# Side-chain replacements in a nanobody against a Steinernema autophagy-related protein

A helical tyrosine was the most distinctive residue of the site on the target, an autophagy-related protein from Steinernema. Both the framework and the CDR loops of the starting nanobody, a 115-residue VHH, gathered around it.

Target sequence: MSSFTPFKKLHSLEKRKSLHEELTRNCPDSFPVICEKSSSSTMPHLVKPRFVVKGKLTVGNFIRHVRARLALTEEETIFVFVKNTIPQMTTTIGELYYKHAEEDGFLYMTYQEESVYGN

Starting binder sequence: EVQLVESGGGLVQAGESLRLSCAASGSLSNIMLMGWYRQPPGKQREGVAAILGDDYIVYAESVKGRFAISKANAKNTVYLQMNSLRPEDTAVYYCKVMVRSTHYWGQGTQVTVSS

Folding the sequences together gives this model.
């Protein structure tokens, strides 16, 4: 049982809006994020791709949480992408949410491994 | 259902100030974002300033230190104080309020800054 379905394919728009309300009902200062493996990546999928985070959390700190869930060593590096762009490590989730939250109320990110020695 | 009424735009000289306001009415439970976007002539709409949740404020880099966003919760009104205006601040400014997952936009107000 290793098949994974992206959040947008698993849930209709109406369902995703309902999930947004459920996730944020008791967390008014927190912002929902979906972080999934890039389709071109060979890394494992996150077991729980849904995050609810404070707006002032930086991308760098968010990546540390993703790394921990993937059990990465210090030598292993990942990038995260928003709209096919790598945000700066000091950018906050709140800034990204303001710019990129989608119709369903979620901010979407992907992660991908760093190439060793270049691609 | 949410209605937004923007006001405060106009024509000013570089270096002057304007204050925009946006009053929201209707079904306003669980406001995620209240803020301002602008569309300069011939360009795409871009973010200016927003209040996320209760008190987390974000600004576009180009307006930091010159613009200040605030809100009056009792009136469901968000304000944008725009100081030290420059010709490049010329744009249609739109109020946006996000209630739960639904995005609501104002009709826009023109701000023109002449040299």
């Amino acid at each position: 049982m290793s098949s994974f379905t992206p959040f947008k394919k698993l849930h209709s728009l109406e369902k995703r809006k309902s999930l947004h309300e459920e996730l944020t009902r008791n967390c008014p200062d927190s912002f929902p994020v979906i972080c999934e493996k890039s389709s071109s990546s060979t890394m494992p999928h996150l077991v729980k791709p849904r995050f609810v985070v404070k707006g002032k959390l930086t991308v760098g700190n968010f990546i540390r949480h993703v790394r921990a869930r993937l059990a990465l060593t210090e030598e292993e590096t990942i990038f995260v992408f928003v709209k096919n762009t790598i945000p700066q490590m000091t950018t906050t989730i709140g800034e990204l949410y303001y710019k990129h939250a989608e119709e369903d109320g979620f901010l979407y990110m992907t992660y991908q491994e760093e190439s060793v020695y270049g691609n | 259902e949410v209605q937004l009424v923007e006001s405060g735009g106009g024509l000013v000289q570089a270096g002057e100030s304007l204050r925009l306001s946006c009053a929201a009415s209707g079904s306003l439970s669980n406001i995620m974002l209240m803020g301002w976007y602008r569309q300069p002539p011939g360009k795409q709409r871009e973010g200016v300033a927003a209040i996320l949740g209760d008190d987390y404020i974000v600004y576009a880099e180009s307006v930091k230190g010159r613009f200040a966003i605030s809100k009056a919760n009792a009136k469901n009104t968000v304000y944008l104080q725009m100081n030290s205006l420059r010709p490049e601040d010329t744009a249609v400014y739109y109020c946006k309020v996000m209630v739960r997952s639904t995005h609501y936009w104002g009709q826009g107000t023109q701000v023109t800054v002449s040299s």

Numbering is sequential along each chain, rather than following an antibody scheme. All structures and binding outcomes were computed, not measured.

That tyrosine, target Tyr98, formed hydrogen bonds with binder framework residues Trp36, Tyr37, Val48 and Ala49. CDR1 reached target His20 and Phe31, CDR2 spanned target Asp29, Lys56 and Gly94, and CDR3 met target Glu21 and Tyr97, among others. Each design was built from and compared with the current lead, initially the starting nanobody. All replacements were in the binder.

## Design 1: Met98 to Leu

Met98, in CDR3, rested against target Tyr97 and Gly105. With leucine there, computed binding went down. No reliable pose emerged, but the branched side chain may have fitted less readily than flexible methionine.

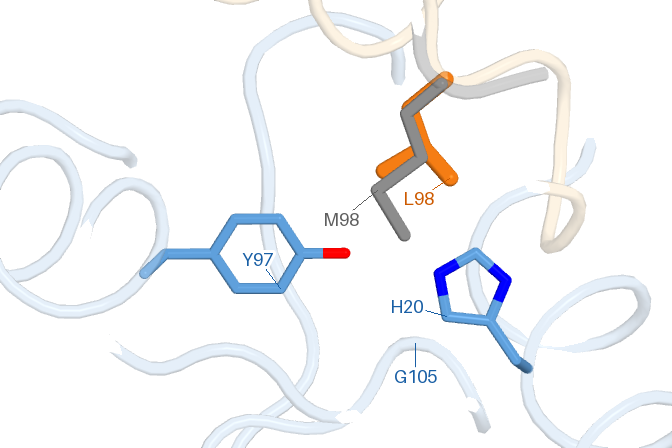
Met98 to Leu near target His20, Tyr97 and Gly105, with the old side chain gray, the new one orange and target residues blue. In every panel, a dashed line is a polar contact in that particular model; the description keeps to bonds found in a majority of the models.

## Design 2: Ala50 to Pro, Tyr56 to Phe and Val58 to Thr

In CDR2, Ala50 touched target Tyr98, and Val58 touched Glu95 and Tyr98. Binder Tyr56 lay against target Gly55, Lys56 and Gly94 and hydrogen-bonded to Thr92. The modelled interface deteriorated sharply, leaving no dependable pose. Phenylalanine lacks the hydrogen-bonding hydroxyl and proline can disturb a strand, but their effects could not be separated from that of threonine.

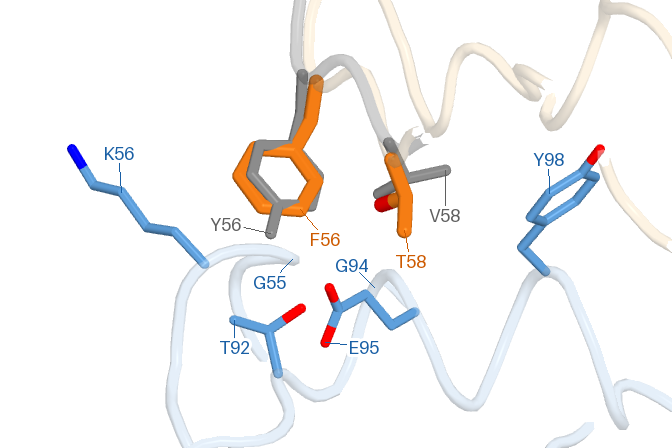
Tyr56 to Phe and Val58 to Thr, overlaid on the earlier pose, near target Lys56, Thr92, Glu95 and Tyr98.

## Design 3: Leu52 to Arg, Met98 to Leu and Ser101 to Thr

Leu52 in CDR2 contacted target Phe31 and Gly94. In CDR3, Met98 met target Tyr97 and Gly105, and Ser101 met Lys17 and His20. Computed binding fell steeply, and the binder could not be placed with confidence. Leu98 had already been unfavorable alone, and a charge beside target Phe31 may have added to the cost.

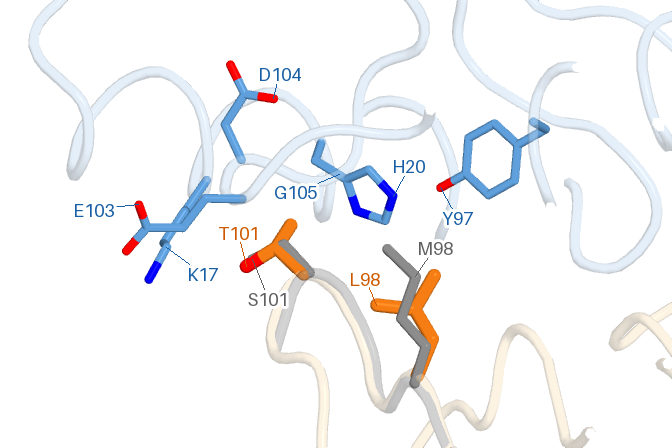
Ser101 to Thr and Met98 to Leu, overlaid on the earlier pose, near target Lys17, His20 and Tyr97.

## Design 4: Tyr56 to Arg

Binder Tyr56 covered target Gly55, Lys56 and Gly94 while bonding to Thr92. Arginine caused a large deterioration of the modelled interface. No trustworthy pose was obtained, though repulsion from target Lys56 and loss of the ring were plausible causes.

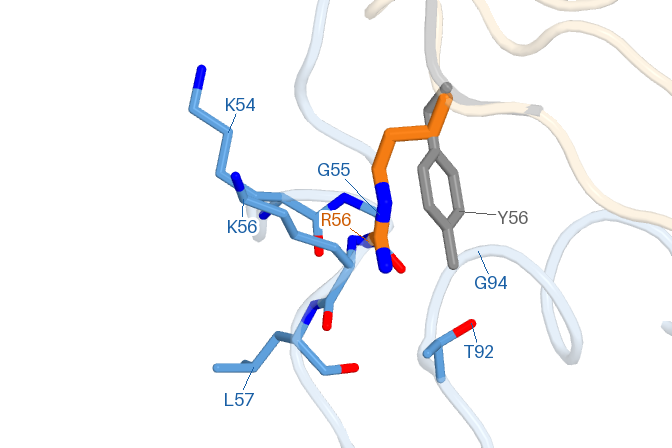
Tyr56 to Arg, overlaid on the earlier pose, near target Gly55, Lys56 and Thr92.

## Design 5: Ala50 to Val, Leu52 to Tyr and Val58 to His

Ala50 and Val58 both touched target Tyr98, Val58 also met Glu95, and Leu52 lay on Phe31 and Gly94. Computed binding dropped heavily. The pose was uncertain, and three larger side chains together may have overcrowded this surface.

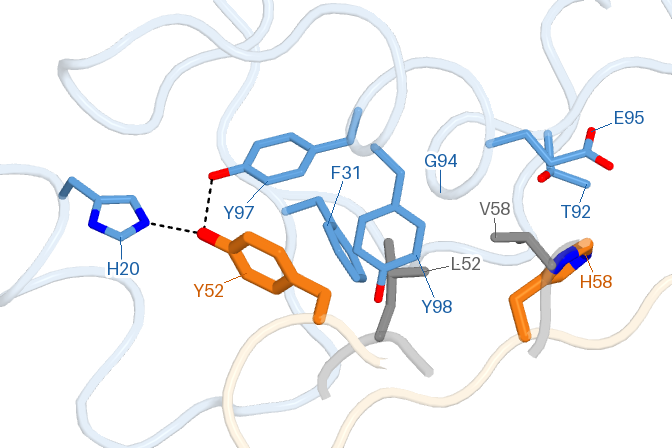
Leu52 to Tyr and Val58 to His near target Phe31, Gly94, Glu95 and Tyr98.

## Design 6: Leu52 to Gly

Leu52 supplied nonpolar contact with target Phe31 and Gly94. Without its side chain, the modelled interface deteriorated severely and no convincing pose remained. Glycine probably left a gap and loosened CDR2.

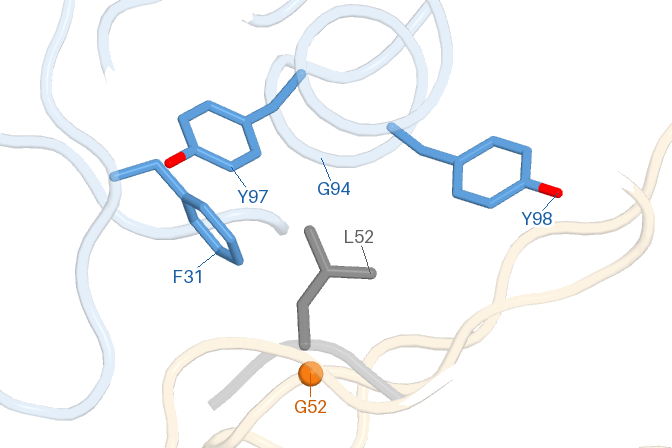
Leu52 to Gly near target Phe31, Gly94 and Tyr98.

## Design 7: Leu52 to Asp

Aspartate, similar in shape but charged, took the place of Leu52 against target Phe31 and Gly94. Computed binding went far down, again without a reliable pose. Burying a carboxylate against an aromatic ring was likely costly.

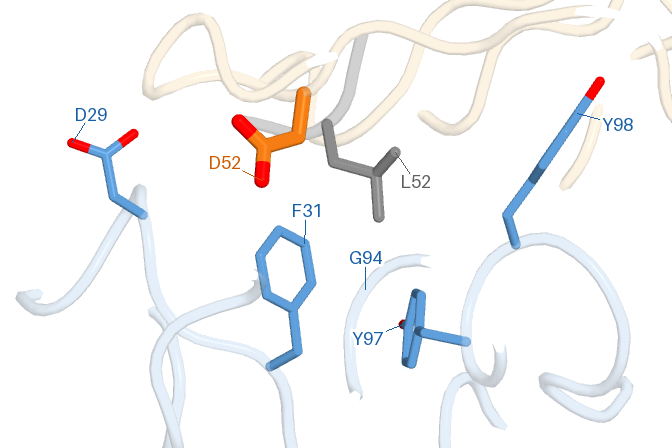
Leu52 to Asp, overlaid on the earlier pose, near target Asp29, Phe31 and Gly94.

## Design 8: Asp54 to Arg, Tyr56 to His and Ser101 to Gly

Asp54 in CDR2 touched target Asp29 and made a backbone hydrogen bond to it, despite their like charges. Binder Tyr56 met target Gly55, Lys56, Thr92 and Gly94, and Ser101 met Lys17 and His20. The modelled interface improved, and this design became the current lead, carrying all three replacements forward.

Arg54 kept the backbone bond and added a salt bridge to target Asp29. His56 lay against target Lys56 and Thr92, Gly101 formed a backbone hydrogen bond with His20, and binder Asp55 gained a salt bridge to target Lys56. Turning repulsion into attraction plausibly helped, although no replacement was tested alone.

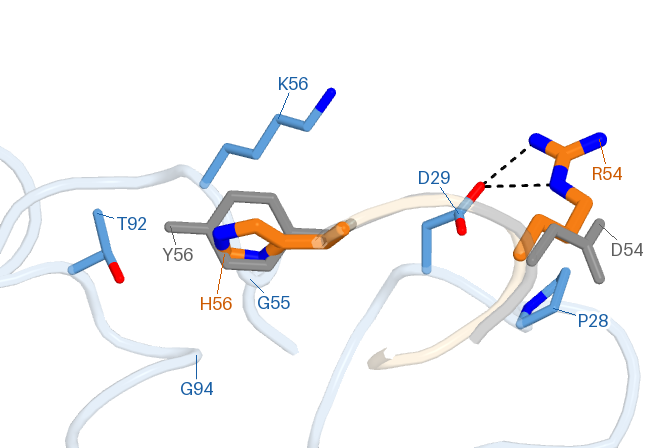
Tyr56 to His and Asp54 to Arg near target Asp29, Lys56 and Thr92.

## Design 9: Leu33 to Met, Val58 to Asn and Gly101 to Asn

Leu33 in CDR1 touched target Tyr98, Val58 touched Glu95 and Tyr98, and Gly101 bonded to His20. Computed binding declined. The binder adopted a different pose, with Met33 on target Asp29, Asn58 hydrogen-bonded to Thr24 and the Pro28 backbone, and Asn101 grazing target Lys56 and Thr92. These contacts apparently did not make up for the original arrangement.

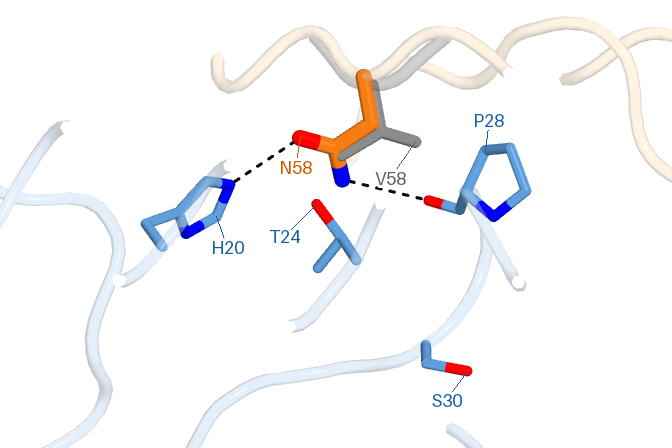
Val58 to Asn, with the old binder overlaid on the new pose, near target Thr24, Pro28 and Ser30.

## Design 10: Leu52 to Met

Leu52 sat against target Phe31 and Gly94. With methionine, computed binding went up, and this design became the current lead. Met52 retained both contacts and also reached target Tyr98, while binder His56 gained a hydrogen bond to Thr92. The longer, flexible nonpolar chain probably filled the space between the two aromatic residues more fully.

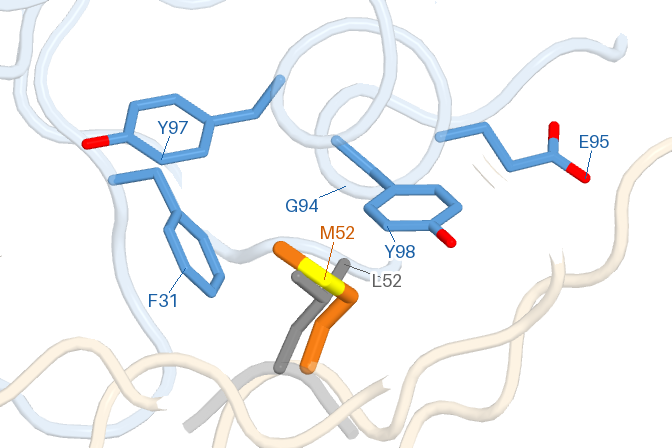
Leu52 to Met near target Phe31, Gly94 and Tyr98.

## Design 11: Asn30 to Ser, Gly53 to Asp and His56 to Gln

Asn30 in CDR1 hydrogen-bonded to the backbone of target Arg25, and Gly53 in CDR2 brushed Pro28, Asp29 and Phe31. His56 contacted target Gly55 and Lys56 and bonded to Thr92. The modelled interface deteriorated greatly, with no credible pose. Placing another acid near target Asp29 was one possible cause among the three.

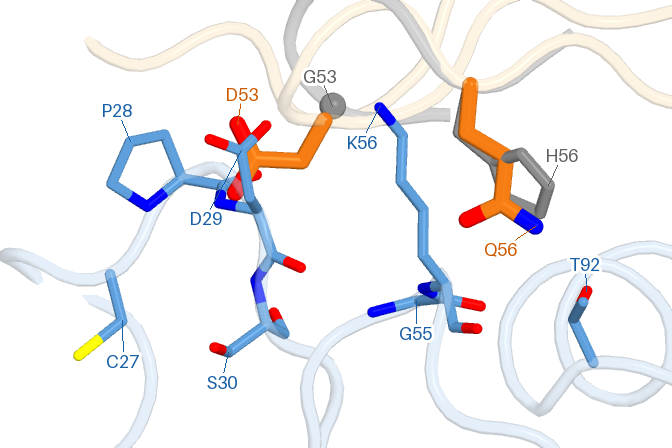
His56 to Gln and Gly53 to Asp, overlaid on the earlier pose, near target Asp29, Lys56 and Thr92.

## Design 12: Arg54 to Lys

Arg54 engaged target Asp29 through packing, a backbone hydrogen bond and a salt bridge. Lysine lowered computed binding. Only the backbone bond survived, suggesting that positive charge was insufficient without the reach and broad guanidinium group of arginine.

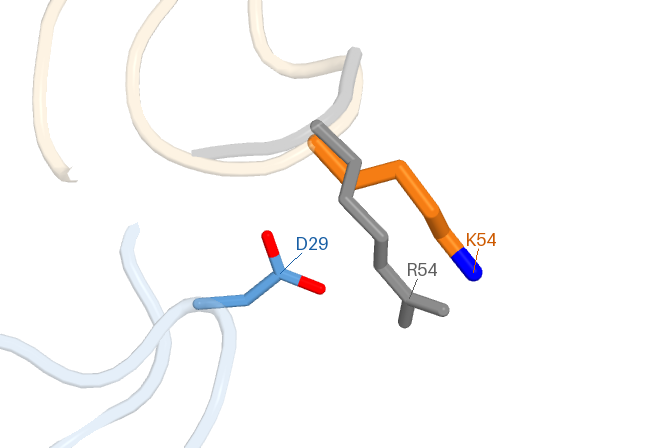
Arg54 to Lys beside target Asp29.

## Design 13: Gly53 to Arg

Gly53 made only glancing contact with target Pro28, Asp29 and Phe31. With arginine, the modelled interface deteriorated. Arg53 hydrogen-bonded to the backbones of target Thr24, Cys27, Pro28 and Ser30 and lay on Pro28 and Phe31, while CDR1 gained contacts with Glu21 and Tyr97. However, binder Arg54 lost both its salt bridge and its backbone bond to target Asp29, which may have outweighed the gains.

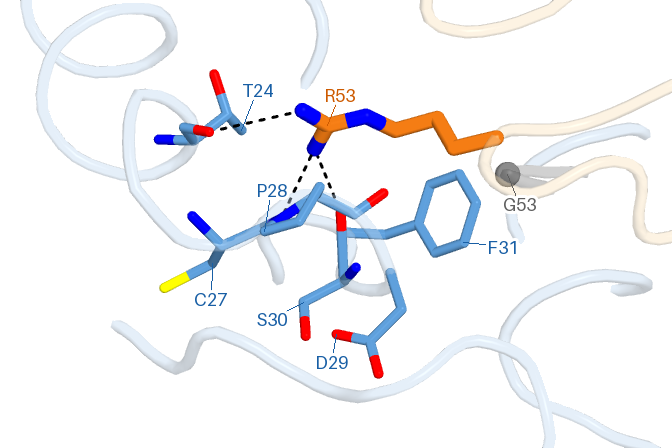
Gly53 to Arg near target Thr24, Cys27, Pro28, Asp29 and Ser30.

## Design 14: His56 to Asn

His56 lay against target Gly55, Lys56 and Thr92, hydrogen-bonding to the last. Computed binding decreased with asparagine. Asn56 touched only target Lys56, so the smaller amide seemed unable to reproduce the ring's packing or its bond.

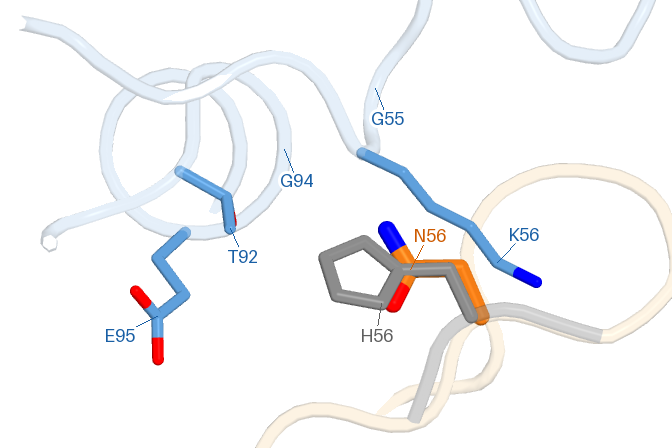
His56 to Asn near target Gly55, Lys56 and Thr92.

## Design 15: Asn30 to Trp, His56 to Glu and Met98 to Phe

Asn30 bonded to the target Arg25 backbone, His56 met Gly55, Lys56 and Thr92, and binder Met98 rested on Tyr97. A steep fall in computed binding followed, and no pose could be trusted. Any attraction between Glu56 and target Lys56 was apparently insufficient in a design that also lost the histidine ring and gained two bulky aromatics.

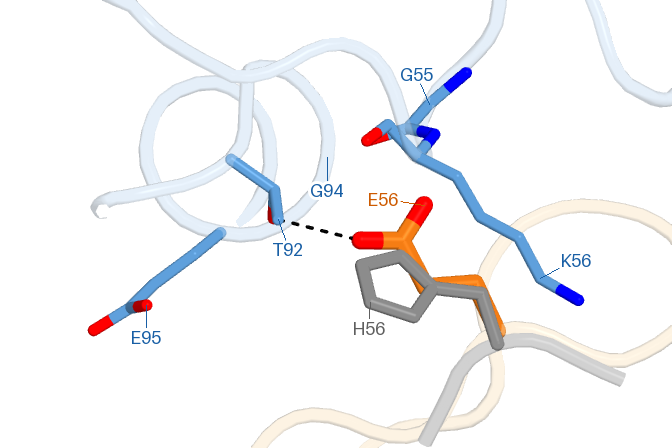
His56 to Glu near target Lys56, Thr92 and Glu95.

## Design 16: His56 to Leu

His56 combined packing on target Gly55 and Lys56 with a hydrogen bond to Thr92. The modelled interface deteriorated on replacement. Leu56 touched target Gly55, Lys56 and Gly94 but could not supply that bond. Binder Leu33 gained packing on target Tyr98, while Met52 lost Gly94. Nonpolar contact alone appeared inadequate at position 56.

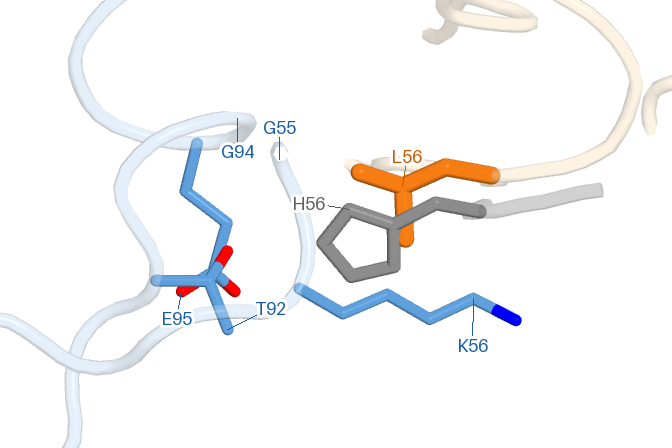
His56 to Leu near target Gly55, Lys56, Thr92 and Gly94.

## Design 17: Asn30 to Ile, Met52 to Pro and Arg54 to Leu

Asn30 bonded to the target Arg25 backbone, Met52 spanned Phe31, Gly94 and Tyr98, and Arg54 paired with Asp29. Computed binding went down substantially, with no dependable pose. The replacements removed two polar side chains and constrained the CDR2 backbone, any of which could have contributed.

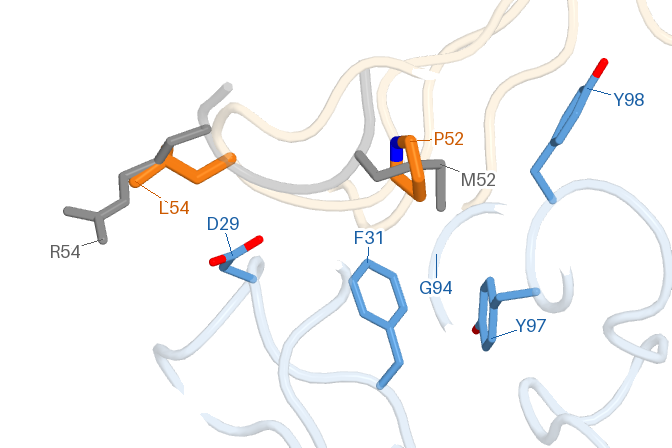
Met52 to Pro and Arg54 to Leu near target Asp29, Phe31 and Tyr98.

## Design 18: Leu33 to Ile

In the current lead, Leu33 only skimmed target Tyr98. Computed binding was essentially unchanged with isoleucine, and the replacement was not kept. Ile33 packed against target Tyr97 while binder Met98 lost that contact, suggesting an even exchange.

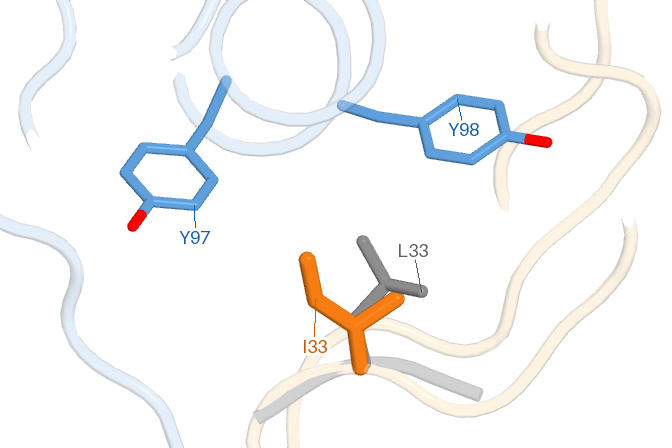
Leu33 to Ile near target Tyr97 and Tyr98.

## Design 19: Met52 to Tyr, His56 to Ala and Arg100 to Tyr

Met52 contacted target Phe31, Gly94 and Tyr98, His56 met Gly55, Lys56 and Thr92, and Arg100 in CDR3 lightly touched His20 and Glu21. The modelled interface deteriorated markedly and yielded no reliable pose. Crowding at position 52 and loss of the bond to target Thr92 were plausible but unseparated causes.

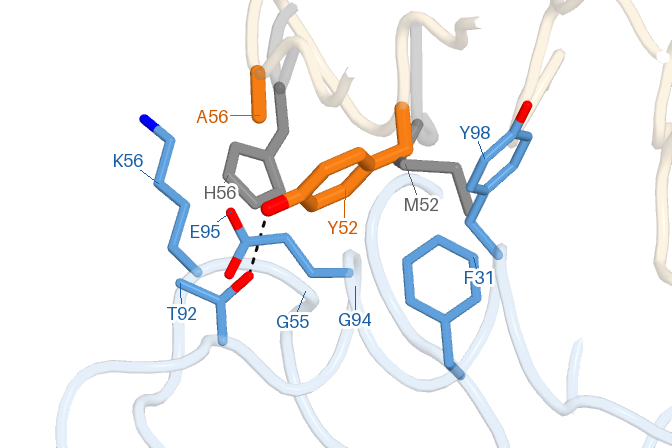
Met52 to Tyr and His56 to Ala near target Phe31, Lys56, Thr92 and Tyr98.

## Leu52 to Met, Asp54 to Arg, Tyr56 to His and Ser101 to Gly combined

Design 10, with these four replacements, was the best overall. Its computed binding was far above that of the starting nanobody, and its interface was predicted with moderate confidence.

Final binder sequence: EVQLVESGGGLVQAGESLRLSCAASGSLSNIMLMGWYRQPPGKQREGVAAIMGRDHIVYAESVKGRFAISKANAKNTVYLQMNSLRPEDTAVYYCKVMVRGTHYWGQGTQVTVSS

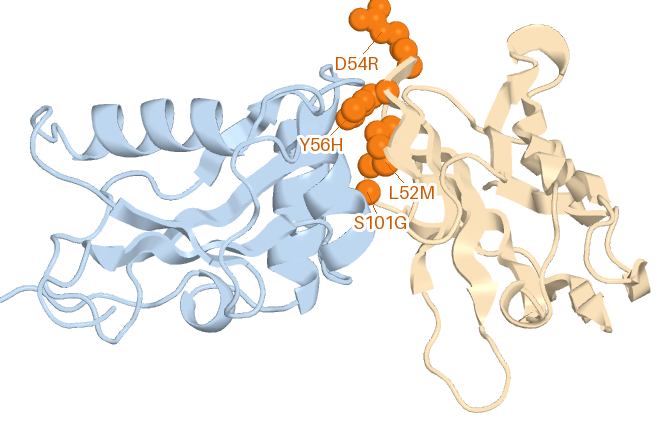
The whole final complex, with the target pale blue, the binder pale orange and side chains differing from the start as orange spheres.

The predictions favored keeping target Tyr98 enclosed by the framework hydrogen bonds and by binder Ala50 and Val58, although those two were only changed in combinations. CDR2 carried the clearest preferences. Position 52 favored a flexible nonpolar chain, best of all methionine, against target Phe31, Gly94 and Tyr98. Position 54 favored arginine paired with target Asp29. Position 56 favored histidine, a compact polar ring that lay on target Lys56 and bonded to Thr92. In CDR3, methionine was preferred to leucine at position 98, beside target Tyr97, while the support for Gly101 at target His20 came only from combined replacements.

The modelled results argued against glycine or aspartate at binder position 52, lysine at 54, and arginine, asparagine or leucine at 56. They also argued against arginine at 53, where extra hydrogen bonds came at the expense of the pairing with target Asp29.